Loop changes in a nanobody against the UPF0235 protein ENJ37_09840

The starting design was a 122-residue nanobody (VHH) with no reliably predicted position on its target, the bacterial UPF0235 protein ENJ37_09840. Every structure and outcome described here was computed, and none was confirmed by experiment.

Target sequence: MAAVLRDADGGVVVTVRVRPRSSRDSVDGASDGALRVRIAAAPVDGGANRRLVDFIASVLGVRRSQVELAGGPRSRTKRLYVRGLTAGEAARRLGLERGGGSREGGGS

Starting nanobody: QVQLQESGGGLVQAGGSLRLSCAASGTFFIIVEMGWYRQAPGKERELVASIGLIGSTNYADSVKGRFTISRDNAKNTVYLQMNSLKPEDTAVYYCAVRVPPRRVGEDFLDYWGQGTQVTVSS

The predicted pose of the binder on its target:
Amino acid sequence: MAAVLRDADGGVVVTVRVRPRSSRDSVDGASDGALRVRIAAAPVDGGANRRLVDFIASVLGVRRSQVELAGGPRSRTKRLYVRGLTAGEAARRLGLERGGGSREGGGS
Amino acid sequence: QVQLQESGGGLVQAGGSLRLSCAASGTFFIIVEMGWYRQAPGKERELVASIGLIGSTNYADSVKGRFTISRDNAKNTVYLQMNSLKPEDTAVYYCAVRVPPRRVGEDFLDYWGQGTQVTVSS
């Protein structure tokens, strides 16, 4: 879980493992240090990468301009830099930090 | 807008089993948490079980070992398998989901089903 998201100056780096040629875009979970995503695009010439960037921006609720491919353009494992978002908030929006909420609110 | 449709409730004898289902539909990109809550007459609504996107679970102490929550992300559906049911499990069971707000910094949005009755006779 911690390896999926890494704080970086001004934002967060999200490590994703991409399964292309899927029937739709979806987040399947996280394992082995990566967020597992399906992308409904063929793995050709940045088409899947552009769709991934759009999808992650939508999932995280940030503008497309805040998301850049930071590493792995031709790899199944990619790193996306998301400006203006902390790792903690990204974890909450991705459903990766459930336990923090259950203990932090003071026990109601 | 998110709509929830619960199913699977009913009358069952103590020691029996039921499986609840809840399908989510509507306008969302991701459901970060799905869960089941219950409310017995005269009591406050309480968490029964919840499950996060990656399968992390949380259970009320009173149901641990008897109930199992699971979710199917492709169908946006959550399930509650209830085994070894007791009369004290009698309640209206509500499905709930949590989605992130459209804008970072706003509160997360919770949506609730209308509930399904579970009655466990002794």

Residues are numbered sequentially along each chain, without an antibody numbering scheme. Each mutant altered the nanobody's binding loops (CDRs) and was compared with the current lead, initially the starting design.

Carrying Leu53 to Lys in CDR2 and Pro101 to Gln in CDR3, the first mutant was predicted to bind more weakly than the current lead. It traded a hydrophobic side chain for a charge and removed a backbone restraint, but neither design sat definitely enough for contacts to explain the loss.

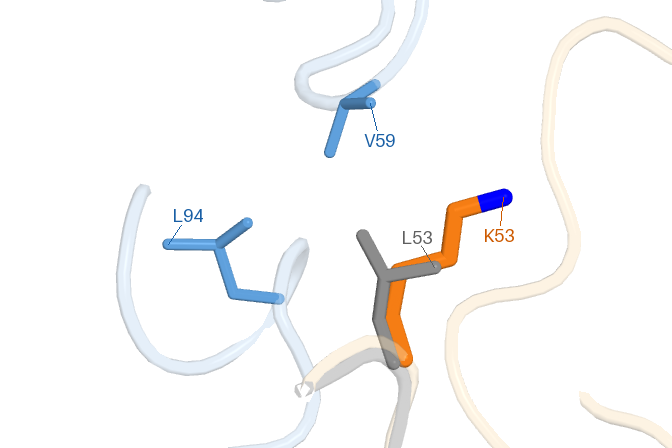
Leu53 to Lys near target Val59 and Leu94, with the old binder laid onto the new pose, the old side chain gray, the new one orange and target residues blue. Throughout, dashed lines are the polar contacts of just the one model drawn; the text follows the consensus of the predictions, so the two can differ.

Grafting Leu53 to Phe and Pro101 to Lys onto the current lead loosened its modelled grip. Position 53 stayed hydrophobic but grew, while 101 became positive. The placement remained uncertain, and neither change could be blamed alone.

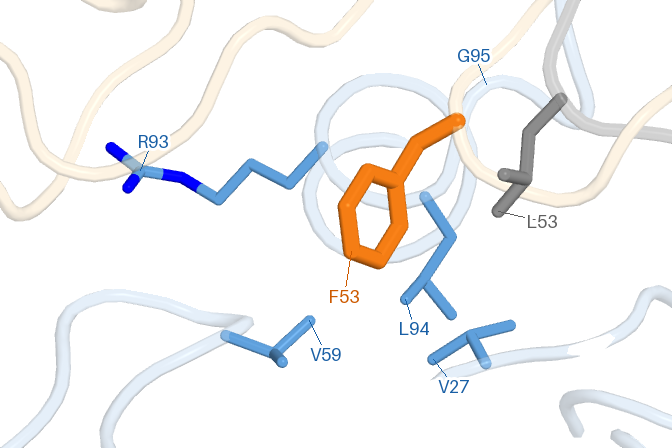
Leu53 to Phe, with target Val27, Val59 and Leu94.

With Leu53 to Arg and, in CDR3, Arg103 to Tyr in place, the binder underperformed the current lead in prediction. In effect a positive charge moved from CDR3 to CDR2, without a dependable interface emerging.

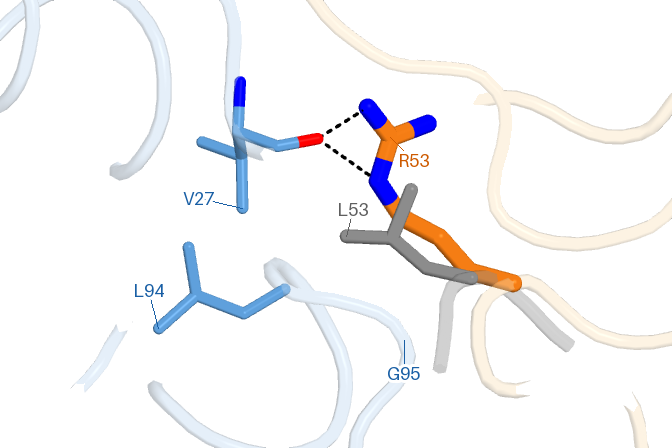
Leu53 to Arg, with target Val27, Leu94 and Gly95.

Carrying Ser50 to Gly in CDR2 and Phe108 to Tyr in CDR3, the next mutant was expected to be weaker than the current lead. One loop lost a hydroxyl and the other gained one, with no identifiable target partners.

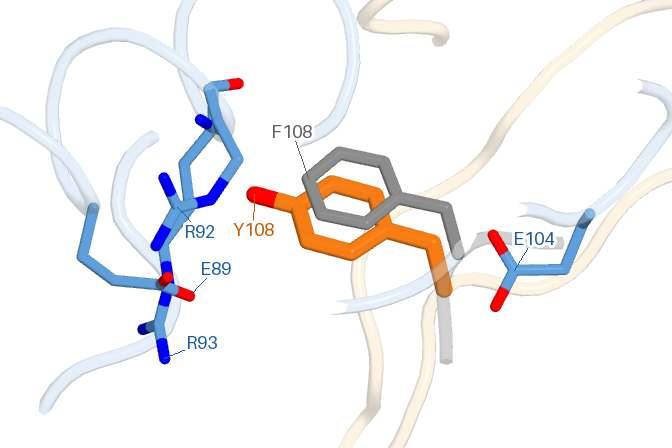
Phe108 to Tyr, with target Glu89, Arg92, Arg93 and Glu104.

Introducing Phe29 to Arg in CDR1 and Asn58 to Trp in CDR2 weakened the current lead's predicted hold. An aromatic ring gave way to a charge and a small amide to a bulky ring, leaving the binder's position unresolved.

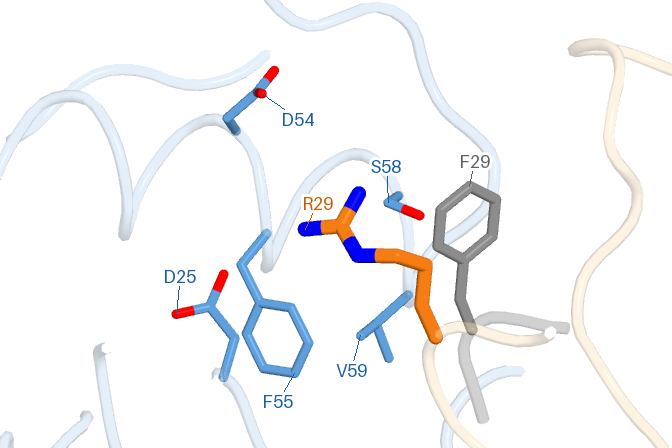
Phe29 to Arg, with target Asp25, Asp54 and Phe55.

With Pro101 to Ser and Phe108 to Trp, the binder was computed to fall short of the current lead. Serine allows more backbone freedom and tryptophan needs more room, but no reliable contacts showed whether either mattered in CDR3.

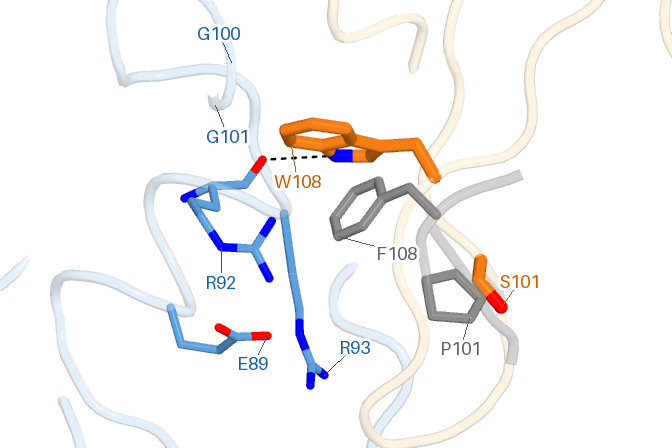
Phe108 to Trp and Pro101 to Ser, with target Glu89, Arg92 and Arg93.

A mutant carrying Asn58 to Trp in CDR2, plus Pro100 to Glu and Val104 to Trp in CDR3, was predicted to be weaker than the current lead. Tryptophans can bury a large surface, yet adding two alongside an acid did not settle the binder.

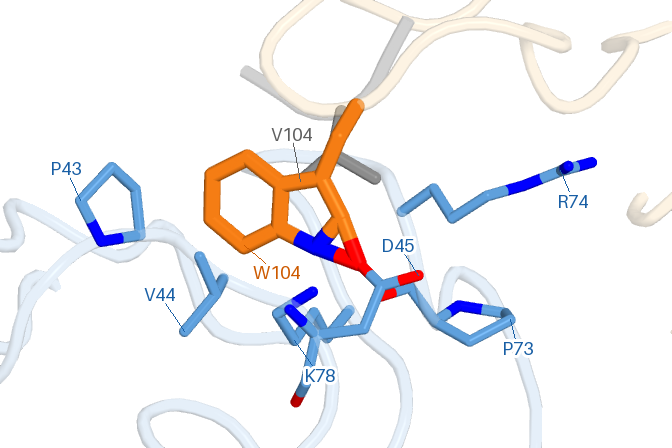
Val104 to Trp near target Pro43, Val44 and Arg74, the old binder overlaid on the new pose.

Grafting Ile54 to Phe in CDR2 and Phe108 to Asp in CDR3 onto the current lead reduced its modelled grip. One hydrophobic side chain grew and another became a small acid. The structures were too uncertain to supply a reason.

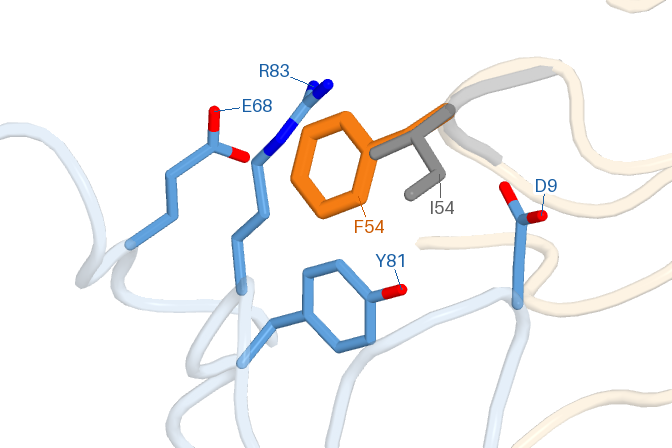
Ile54 to Phe near target Glu68, Tyr81 and Arg83, the old binder overlaid on the new pose.

With Ile30 to Val and Val32 to Asn in CDR1 and Val104 to Pro in CDR3, the binder roughly matched the current lead in prediction. A less hydrophobic CDR1 and a more restrained CDR3 left the placement undefined, and the changes were not kept.

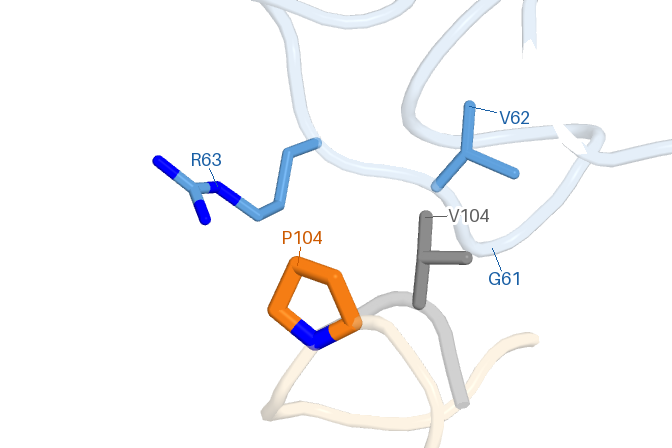
Val104 to Pro near target Gly61, Val62 and Arg63, the old binder overlaid on the new pose.

Carrying Val32 to Leu and Arg103 to Trp, the nanobody was expected to bind less well than the current lead. The added hydrophobic bulk in CDR1 and CDR3 found no dependable site on the target.

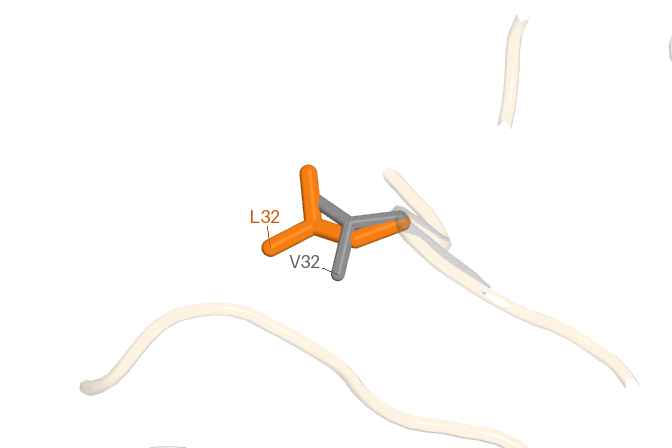
Val32 to Leu, the old binder overlaid on the new pose, with no target residue near enough to draw.

Introducing Ile30 to Thr and Leu53 to Val loosened the current lead's computed hold. Both changes trimmed hydrophobic surface, in CDR1 and CDR2 respectively, although no particular lost contact could be identified.

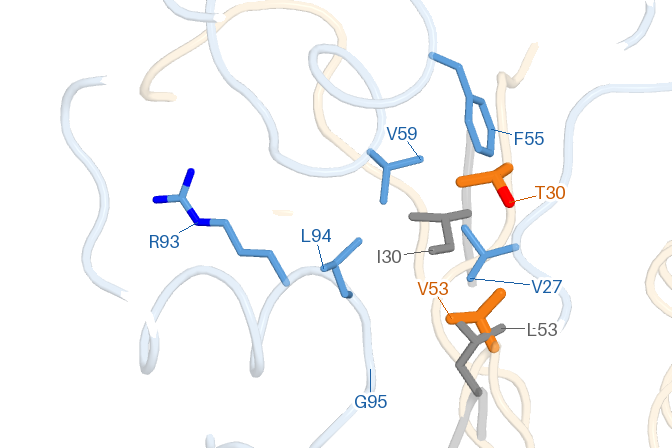
Leu53 to Val and Ile30 to Thr, with target Val27, Val59 and Leu94.

With Arg102 to Asn and Phe108 to Asn in CDR3, the binder was predicted to trail the current lead. Amides replaced a charge and a ring, and the pose stayed uncertain. Tyr, Trp, Asp and Asn at 108 had now all appeared in poorer mutants, suggesting a preference for Phe, though each came with another change.

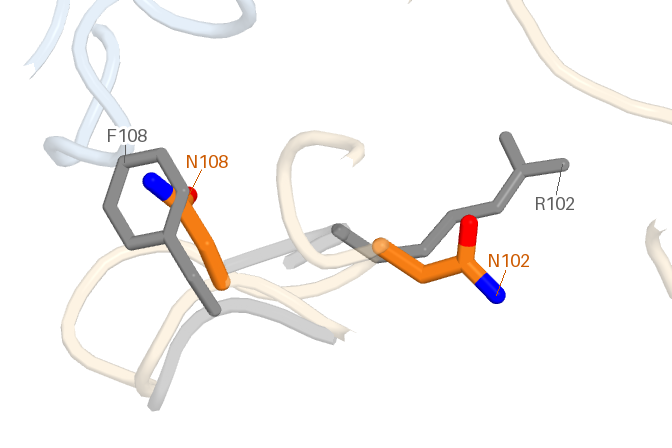
Phe108 to Asn and Arg102 to Asn, the old binder overlaid on the new pose, with no target residue near enough to draw.

Carrying Phe29 to Thr and Pro100 to Glu, the next mutant was modelled as a weaker binder than the current lead, still the starting design. CDR1 lost a ring and CDR3 exchanged a proline for an acid, with no trustworthy contacts to explain the result.

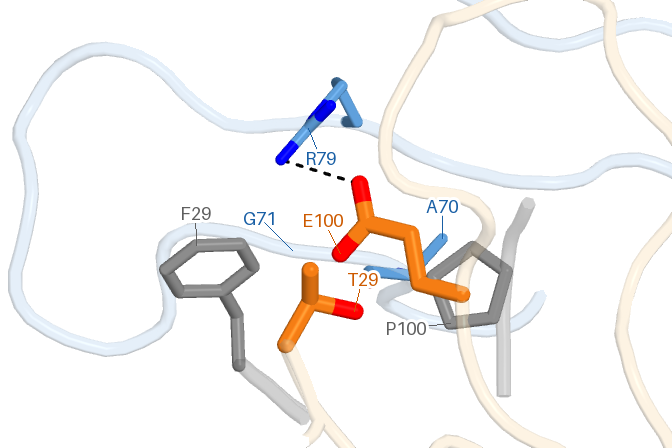
Pro100 to Glu and Phe29 to Thr near target Ala70, Gly71 and Arg79, the old binder overlaid on the new pose.

Grafting Asp107 to Pro and Asp110 to Asn onto the current lead improved its predicted grip, and both changes were kept. The binder now took a defined position, although neither new CDR3 residue contacted the target consistently. The benefit may have been indirect, through removing two negative charges or restraining the loop, and could not be assigned to either change.

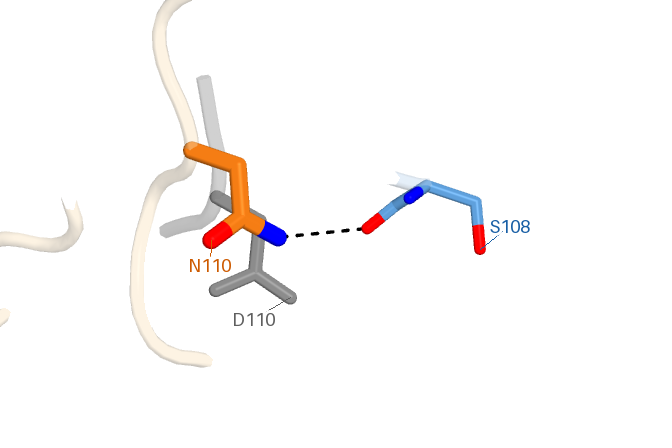
Asp110 to Asn, with target Ser108.

With Ile30 to Asn, Gly52 to Thr and Arg103 to Gly in place, one in each CDR, the binder far outperformed the current lead in prediction and replaced it. Ile30 had rested against target Val27, Val59 and Leu94, whereas Asn30 hydrogen-bonded to the backbone of target Val59 and Arg93. Both lay near helix ends, where free carbonyls could plausibly suit an amide, a group the earlier Val30 and Thr30 lacked. Thr52 grazed target Gly95, where Gly52 had had no consistent partner, and position 103 only brushed target Arg93 before and after.

The pose also shifted. Binder Phe29 left target Phe55 and met Leu60 and Gly61, and binder Leu53 settled against target Leu94. Binder Val32 lost contact with target Gly95, and framework Asn73 lost its hydrogen bond to the backbone of target Asp28. The gain therefore belonged to the three changes together.

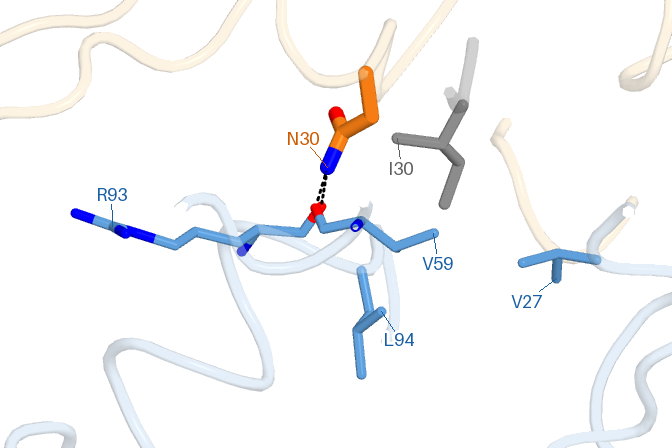
Ile30 to Asn, with target Val27, Val59, Arg93 and Leu94.

Carrying Pro100 to Thr and Leu109 to Ile in CDR3, the nanobody was predicted to bind far more strongly than the current lead, and both changes were retained. Pro100 had only skimmed target Arg93, but Thr100 lay against it. Ile109 met target Arg103, whereas Leu109 had made no lasting contact. Both new side chains branch close to the backbone and favor extended conformations, which may have helped CDR3 lie along these arginines, though neither was tested alone.

Elsewhere, binder Glu33 gained a salt bridge to target Arg98, binder Arg98 hydrogen-bonded to the backbone of target Gly99, and binder Asn30 nestled against target Val59. In exchange, binder Phe29 left target Val59 and Leu60, and the backbone of binder Arg102 lost its hydrogen bond to target Arg93.

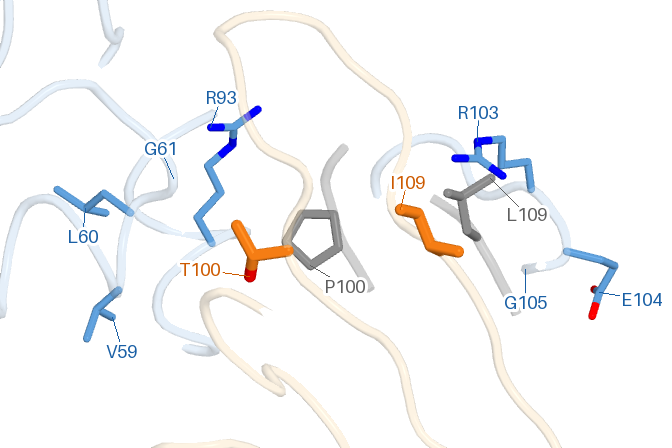
Pro100 to Thr and Leu109 to Ile, with target Val59, Arg93, Arg103 and Glu104.

This mutant was the best design overall, predicted to be far better than the start and to form a well-defined interface. Its seven changes gave it Asn30, Thr52, Thr100, Gly103, Pro107, Ile109 and Asn110.

Final nanobody: QVQLQESGGGLVQAGGSLRLSCAASGTFFNIVEMGWYRQAPGKERELVASITLIGSTNYADSVKGRFTISRDNAKNTVYLQMNSLKPEDTAVYYCAVRVTPRGVGEPFINYWGQGTQVTVSS

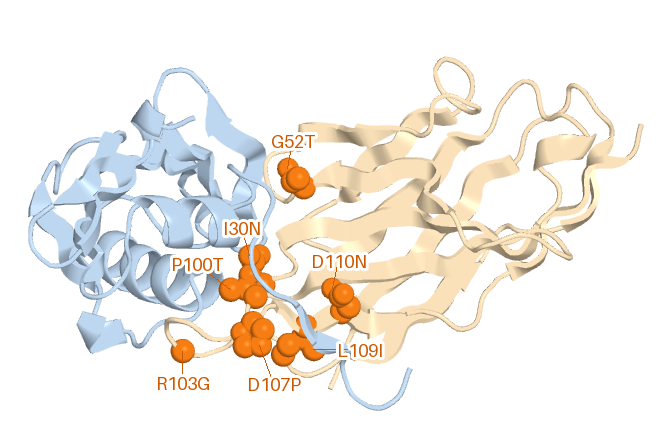
The final complex, with the target pale blue, the binder pale orange and side chains that differ from the start as orange spheres.

The predictions favored a binder that offered hydrogen bonds to the target's exposed backbone. In the final complex, small polar side chains did this, Asn30 reaching target Val59 and Arg93 and Thr52 reaching target Gly95. Aliphatic side chains covered the nearby surface, with Val32 against target Arg93 and Leu94, Leu53 against target Val27 and Leu94, and Ile54 against target Gly29, Ala30 and Leu96.

In CDR3 they favored uncharged residues around the target's arginines: Thr100, Pro101 and aromatic Phe108 at target Arg93, and Pro107 and Ile109 at target Arg103. Binder Gly103 paired its backbone with that of target Gly61. The target's glycine-rich tail was held by backbone hydrogen bonds from binder Phe108 and Asn110, supported by the binder's charged Glu33 and Arg98. Asn110 also hydrogen-bonded to target Glu104, which the original aspartate might have repelled.

The predictions argued against keeping aspartates at both 107 and 110, and against every combination tried that replaced Phe29, Leu53, Pro101 or Phe108, put Glu at 100, or introduced an aromatic residue. Those cautions came from grouped changes in a binder whose position was still uncertain, so they apply more firmly to the combinations than to any single residue.